A nanobody against an SUI1 domain-containing protein: sixteen variants and their predicted interfaces

At the middle of this site is a leucine on a helix near the end of the target chain, with an aspartate just before it and several basic residues nearby. The target is an SUI1 domain-containing protein from Pyramidobacter.

Target sequence: MGLSREPARLSAKEPSRADAEPARDHALETAPLRLFLERKGRSGKNVTRLAGLPSGERSSRLVKELKQNLGCGAAIEEEDVFFQGDQRARLSKLLKDLGARNVKIV

That leucine is L98. With L28, L62 and L66 it makes up the greasy part of a mostly helical site, edged by the charged residues D97, E65, K93, R58, R61 and R90. The binder is a nanobody of 115 residues.

Starting binder sequence: EVQLVESGGGLVQAGESLRLSCAASGSSARIDLMGWYRQPPGKQREGVAAILGNNFETYAESVKGRFAISKANAKNTVYLQMNSLRPEDTAVYYCKVLAGDTEYWGQGTQVTVSS

The predicted pose of the binder on its target:
Amino acid sequence: MGLSREPARLSAKEPSRADAEPARDHALETAPLRLFLERKGRSGKNVTRLAGLPSGERSSRLVKELKQNLGCGAAIEEEDVFFQGDQRARLSKLLKDLGARNVKIV
Amino acid sequence: EVQLVESGGGLVQAGESLRLSCAASGSSARIDLMGWYRQPPGKQREGVAAILGNNFETYAESVKGRFAISKANAKNTVYLQMNSLRPEDTAVYYCKVLAGDTEYWGQGTQVTVSS
């Protein structure tokens, strides 16, 4: 979508057209994103839980890119994403730079 | 250390297009996120578009459908294609790169859209 994509057809708003799926991701901007530091297992390893992502393929793509960017393990469980380590500061910064406006470290 | 050079700004008429480029240079192990911000006259700097990795991009509502962000990984260059420009798009456009925990900003390139 980003670098590999160009506007193919510039049509009036909405959005049923090609590339022209310039669909705005309001869901990310308004999502009540929360970052929790947790400890797991007998070793007390830090895990960061990200809650509040909207459901859907776009959020799954975001998680994949976040996992690759952070270079750490990540797993989706139910509706939460669990990242290895204390990733709260990095995740907060990345999410805000992507337009999320309701990100809190808890 | 990363250095950013923006180019492609200028004066255009409403309805025309411009393409901004931002080349990142220097020894950086990884670039996490690349994006564009703008500062209209007398206003606060605001986000325009960003791309995380290769496949996740976001846009401000005011530019959706008109602007497209892209990057050329081999050149560490991010682009902003700006179509159907309006006078309210007049601003200094800044490239931003997040590398690790450090933000890098370009010096800015002026875009002026006359009606």
């Amino acid at each position: 979508m980003g670098l590999s994509r160009e506007p193919a057809r510039l049509s009036a708003k909405e959005p049923s057209r090609a590339d022209a799926e310039p669909a705005r991701d309001h869901a990310l901007e308004t999502a009540p994103l929360r970052l929790f530091l947790e400890r797991k297992g007998r070793s007390g390893k830090n895990v960061t839980r990200l809650a509040g992502l909207p459901s859907g393929e776009r959020s799954s793509r975001l998680v994949k890119e976040l996992k690759q960017n952070l270079g750490c393990g990540a797993a989706i469980e139910e509706e939460d994403v669990f990242f290895q380590g204390d990733q709260r500061a990095r995740l907060s910064k990345l999410l805000k730079d992507l337009g999320a406006r309701n990100v809190k470290i808890v | 250390e990363v250095q950013l050079v923006e180019s492609g700004g200028g004066l255009v008429q409403a309805g025309e297009s411009l393409r901004l480029s931002c080349a990142a240079s220097g020894s950086s192990a990884r670039i996490d996120l690349m994006g564009w911000y703008r500062q209209p006259p007398g206003k606060q700097r605001e986000g325009v578009a960003a791309i995380l990795g290769n496949n996740f991009e976001t846009y401000a509502e005011s530019v959706k459908g008109r602007f497209a962000i892209s990057k050329a990984n081999a050149k560490n260059t991010v682009y902003l294609q700006m179509n159907s420009l309006r006078p309210e798009d007049t601003a200094v456009y800044y490239c931003k790169v997040l590398a690790g925990d450090t933000e890098y900003w370009g010096q800015g390139t002026q875009v002026t859209v006359s009606s």

In the starting model, the binder's CDR2 covered much of the site. Its F56 lay against target L28, R58, R61, L62 and L98, its L52 against E65, L66, N69 and L98, and its N55 hydrogen-bonded E65. In CDR1, D32 held N69 and R90; in CDR3, K96 and E103 formed salt bridges with D97 and K93. Each variant was built on the working design and took its place only if it ranked better. The structures and binding effects alike are computed estimates, which only experiments could confirm.

The first variant carried F56->G/E103->L, in CDR2 and CDR3, and its predicted affinity decreased greatly. F56 had covered a broad patch around target L62 and L98, while E103 had paired with K93. The model could not place the variant reliably, so its new contacts are unknown. Glycine offers no side chain to fill the patch and leucine no charge for K93, which probably hurt, though the two losses cannot be separated.

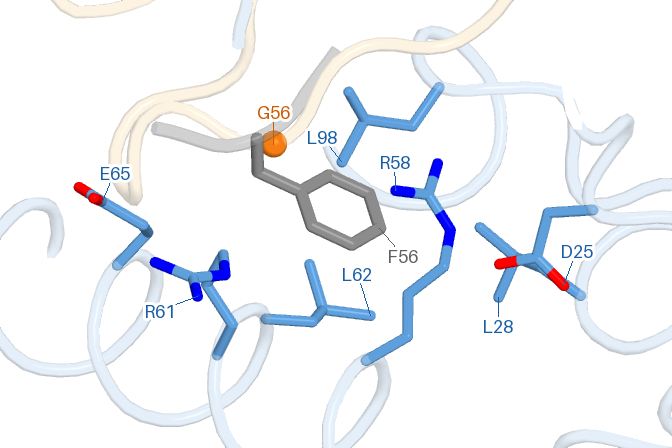
Close-up of F56->G, old side chain in gray and new one in orange, laid onto the earlier design's pose, with target residues including R58, R61, L62 and L98 in blue. Dashes in these pictures mark polar contacts in a single prediction; some don't hold up in repeat predictions, and the text doesn't count them.

Next came L33->N/T58->S, in CDR1 and CDR2, and computed binding stayed about level, so the working design was kept. Binder L33 had touched target D97 and L98; N33 rested on L94 instead. S58 kept the side-chain hydrogen bond to the backbone of L98, probably because serine, like threonine, has a hydroxyl.

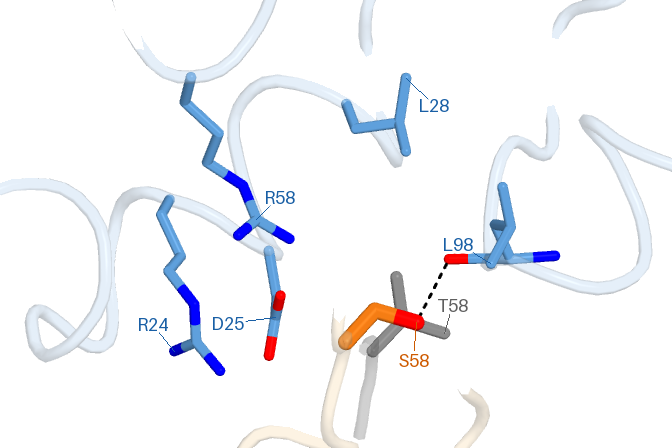
Close-up of T58->S, with target residues R24, D25, L28, R58 and L98.

The variant with E57->H/T58->P, both in CDR2, was far inferior by the score. E57 had bonded target R58 through its backbone, and T58 had bonded the backbone of L98 through its side chain. No dependable pose emerged. Proline lacks the hydroxyl that T58 used, a likely part of the loss, but the share due to histidine is unknown.

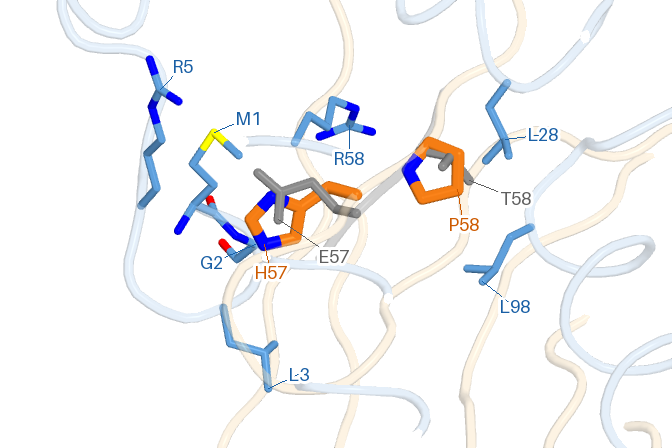
Close-up of T58->P and E57->H, laid onto the earlier design's pose, with target residues including L28, R58 and L98.

L33->F/F56->M/L98->K touched all three CDRs, and the variant ranked far worse in the computation. The binder's own L98 had rested on target K93 and L94, and F56 on its usual patch. The new arrangement could not be modelled with confidence. A lysine at 98 would bring positive charge towards K93, which may have contributed, but three replacements came at once.

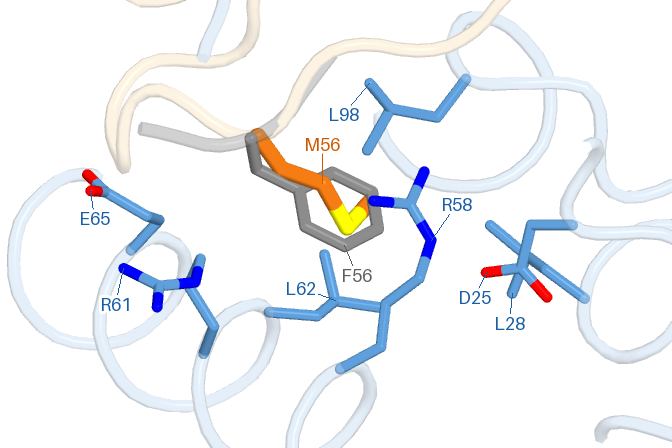
Close-up of F56->M, laid onto the earlier design's pose, with target residues including L28, R58, R61, L62 and L98.

With I31->M/D32->Q, neighbours in CDR1, predicted affinity increased, and both replacements were carried forward. D32 had bonded N69 and formed a salt bridge with R90. Q32 kept a side-chain hydrogen bond to the backbone of N69, while the binder's D101 took up the salt bridge with R90. M31 came only marginally near N69. Glutamine is polar enough to keep serving N69, which may be why losing the charge did no harm.

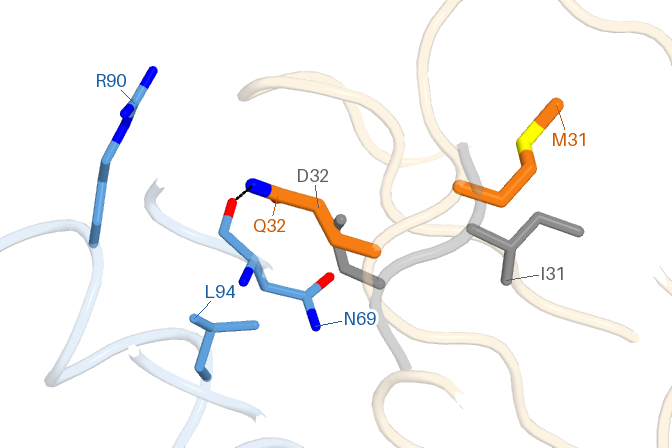
Close-up of D32->Q and I31->M, with target residues N69, R90 and L94.

Q32->G/L33->S followed in the same loop, and computed binding went down sharply. In the working design, Q32 held N69 and L33 lay against target L94, D97 and L98. The variant's pose was too uncertain to read. Glycine has no side chain to reach N69 and serine is smaller and more polar than leucine, so both contacts were probably weakened.

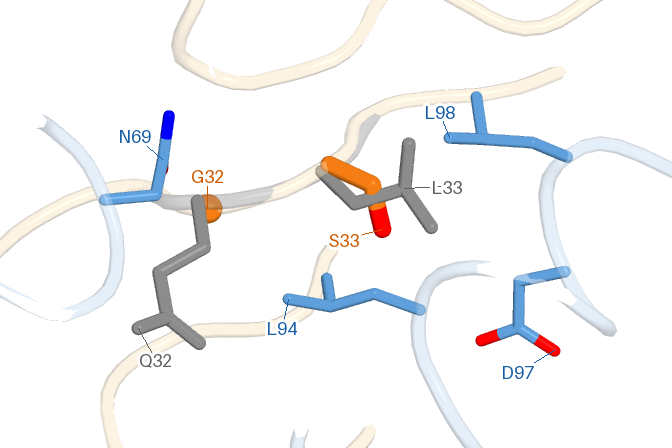
Close-up of L33->S and Q32->G, laid onto the earlier design's pose, with target residues N69, L94, D97 and L98.

L52->M/N55->V/Y59->R altered three CDR2 positions, and the variant was far inferior by the score. M52 kept every contact of L52, and R59 kept the backbone hydrogen bond to target D25 but lost the contact with A8. V55 hardly met E65, where N55 had made hydrogen bonds. Valine's side chain cannot hydrogen-bond, a plausible cause, although the other two replacements were not tested apart from it.

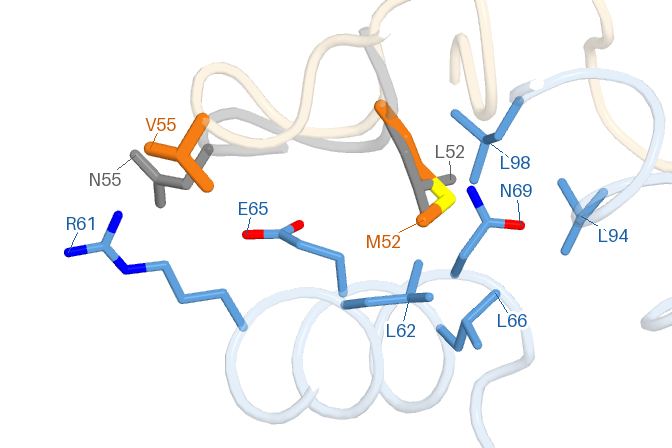
Close-up of L52->M and N55->V, with target residues including R61, E65, L66, N69 and L98.

A29->S/L52->I/A99->R spread across the three CDRs, and the variant showed no real change in predicted affinity; it was not adopted. I52 still lay against target E65, N69 and L98, though no longer L66. Positions 29 and 99 had no steady contact before or after. Isoleucine is as greasy as leucine and much the same size, which fits the result.

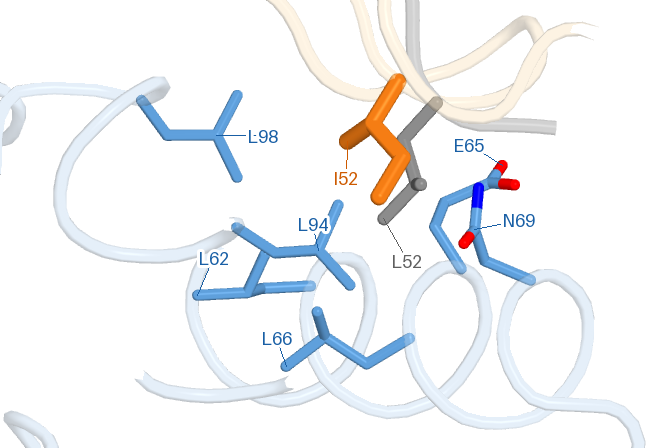
Close-up of L52->I, with target residues L62, E65, L66, N69, L94 and L98.

The variant with G53->Y/T58->Y, both in CDR2, ranked much worse by the score. Y58 lay against target D25, L98 and G99 but lost the hydrogen bond to the backbone of L98. Nearby, L52 came away from L66 and N69, and N55 lost its backbone bond to E65. New contacts from Y37 and K96 to D97 did not make up for this. The bulk of two tyrosines probably disturbed the loop.

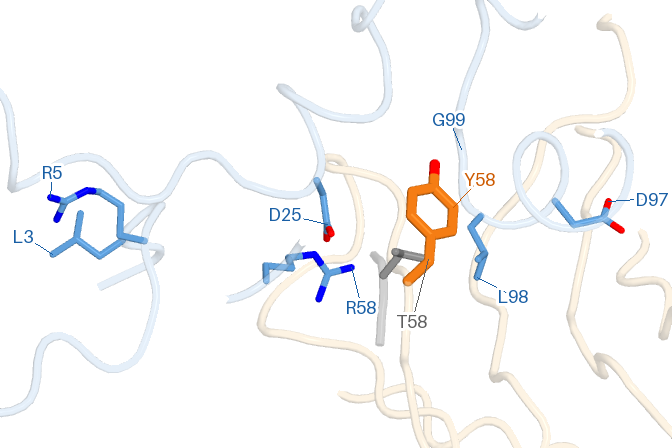
Close-up of T58->Y, with target residues including D25, R58, D97, L98 and G99.

A50->K/L52->Y/F56->Y, again in CDR2, brought a large decrease in predicted affinity. The binder settled in a different place: K50 formed a salt bridge with target E79, Y52 lay against A31, P32 and P54, and Y56 against A27. The original patch around L62 and L98 lost these side chains. The added size and charge may have suited it poorly, but no single replacement can be blamed.

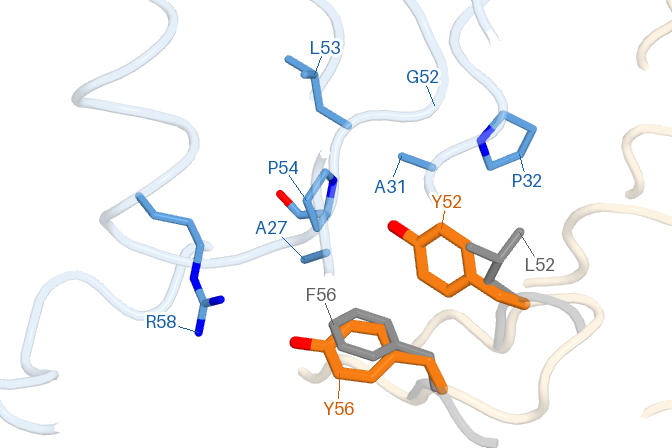
Close-up of L52->Y and F56->Y, with the old binder laid onto the new pose and target residues including A27, A31, P32 and P54.

In R30->L/N55->D/F56->I, one CDR1 and two CDR2 positions changed, and computed binding dropped heavily. R30 had bonded the backbone of target Q68 through its side chain, N55 had bonded E65, and F56 had covered its patch. The model gave no reliable view of the replacements. Aspartate would face E65 with a like charge, a probable penalty, though mixed here with two other changes.

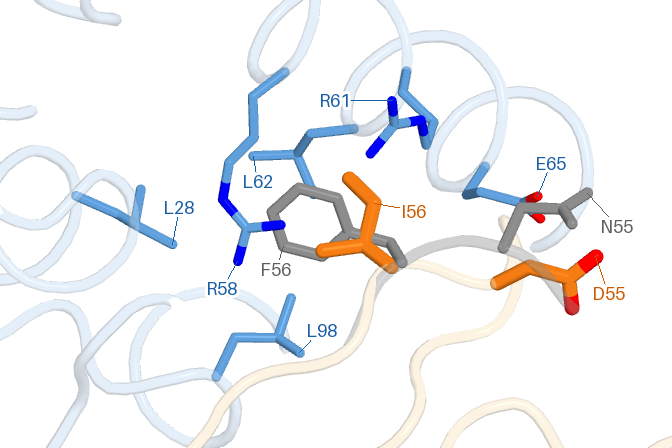
Close-up of F56->I and N55->D, laid onto the earlier design's pose, with target residues L28, R58, R61, L62, E65 and L98.

A50->N/N55->Q, both in CDR2, left the predicted ranking essentially where it was, and the working design stood. N50 gained a side-chain hydrogen bond to the backbone of target D97. Q55 kept the backbone bond to E65, lost the side-chain one, and lay against R61. Glutamine remains polar and uncharged, like asparagine, so gains and losses may simply have balanced.

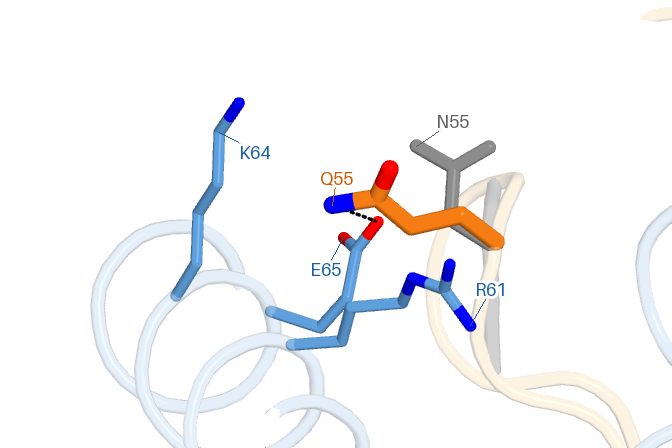
Close-up of N55->Q, with the old binder laid onto the new pose and target residues R61, K64 and E65.

F56->N/E57->I/E103->F joined two CDR2 positions to one in CDR3, and the variant was greatly inferior by the score. F56 had covered the greasy patch, E57 had bonded R58 through its backbone, and E103 had paired with K93. Again, the new contacts could not be resolved. Asparagine is smaller and more polar than phenylalanine, and phenylalanine cannot replace glutamate's charge; either could have mattered.

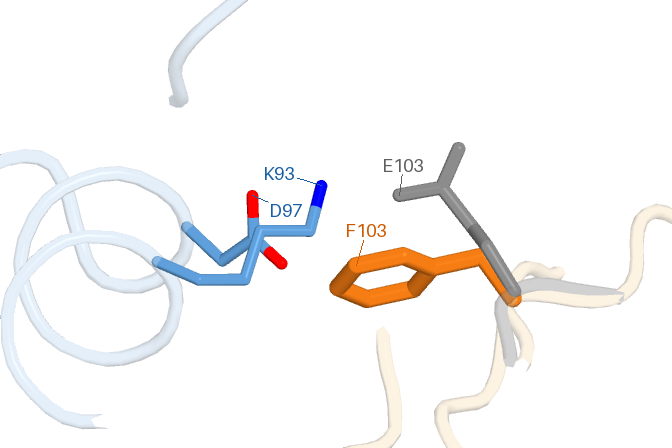
Close-up of E103->F, laid onto the earlier design's pose, with target residues K93 and D97.

L52->I/E57->Q, in CDR2, gave a variant that ranked better in the computation, and both replacements were carried forward. I52 kept target E65, N69 and L98 but gave up L66, and Q57 kept the backbone bond to R58. Elsewhere, Q32 gained a backbone bond to N69. L52->I had made no difference in its earlier company, so E57->Q may have helped, but the contacts do not settle it.

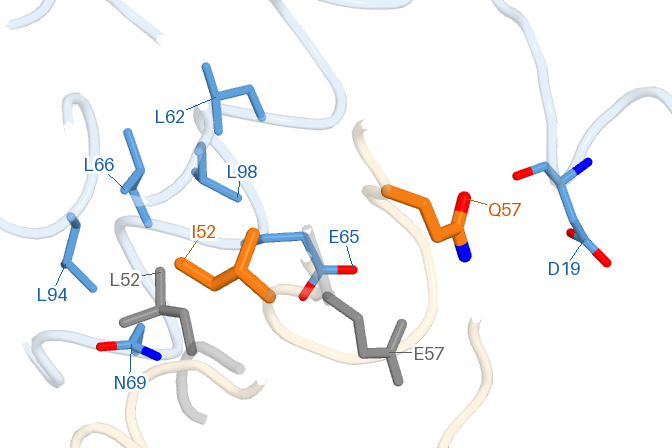
Close-up of L52->I and E57->Q, with target residues including L62, E65, L66, N69 and L98.

With A29->S/N55->S, in CDR1 and CDR2, predicted affinity was practically unchanged, and neither replacement was kept. S55 held the same backbone bonds to target R61 and E65, and its side chain still bonded E65. Position 29 stayed without steady contact. Serine is small and polar, which probably let it stand in for asparagine.

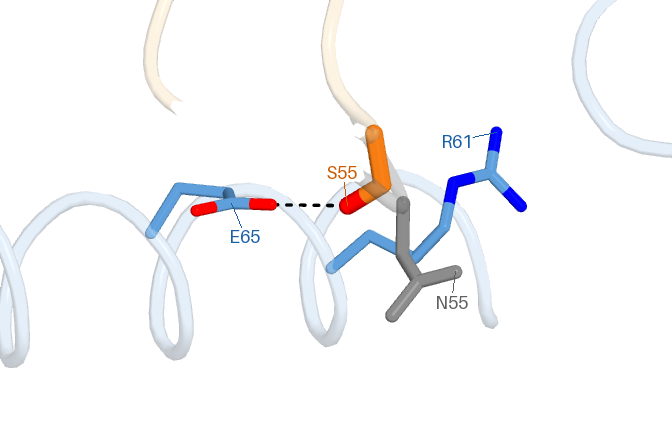
Close-up of N55->S, with target residues R61 and E65.

S28->N/N54->M/G100->S placed one replacement in each CDR, and predicted affinity increased; all three were carried forward. None of these positions had more than a marginal contact, before or after. Meanwhile N55 lost its bonds to target E65, F56 moved off L28, and the binder's L98 gained contact with L94. The contacts do not explain the gain.

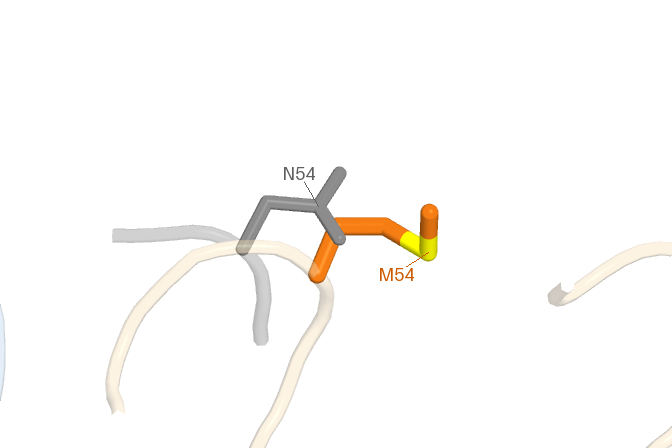
Close-up of N54->M, with no target residue close enough to be drawn.

That last variant was the best design overall. It differs from the start by S28->N, I31->M, D32->Q, L52->I, N54->M, E57->Q and G100->S, ranked far better than the start by the score, and has a confidently modelled interface.

Final binder sequence: EVQLVESGGGLVQAGESLRLSCAASGSNARMQLMGWYRQPPGKQREGVAAIIGMNFQTYAESVKGRFAISKANAKNTVYLQMNSLRPEDTAVYYCKVLASDTEYWGQGTQVTVSS

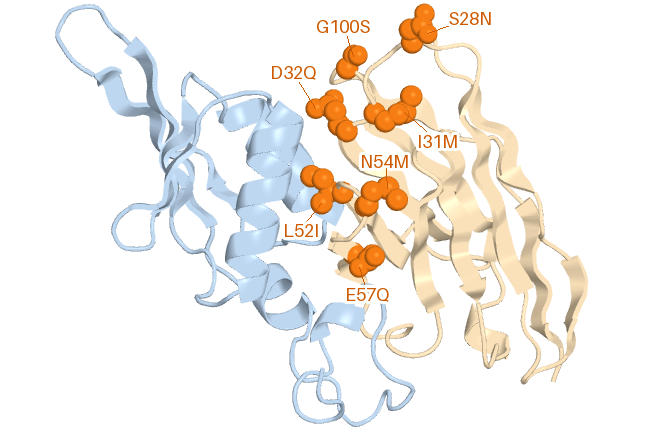
The whole final complex, target in pale blue and binder in pale orange, with the side chains that differ from the start as orange spheres.

For this target, the predictions favor a phenylalanine at binder position 56, against R58, R61 and L62. Glycine, methionine, tyrosine, isoleucine and asparagine there all belonged to variants that fell far behind, though never alone. Position 52 suits a mid-sized greasy side chain, leucine or isoleucine, near E65, N69 and L98. Position 58 favors a small residue with a hydroxyl for the backbone of L98; proline and tyrosine appeared only in losing company.

At 55, small or medium polar, uncharged residues were tolerated, while valine and aspartate came with large losses. Yet the final design lost the bonds from N55 to E65, so they are not essential. Glutamine served well at 32, facing N69, and at 57, where the contact with R58 comes from the backbone. Leucine was kept at 33, but asparagine was tolerated there, so that preference is loose.

Around the rim, charges should oppose the target's: K96 with D97, D101 with R90, E103 with K93. Of these, only E103 was varied, always together with F56, so its own worth remains open. What to avoid, on this evidence, is stripping or reshaping the residue at 56, crowding CDR2 with bulk, and placing like charges against the target's.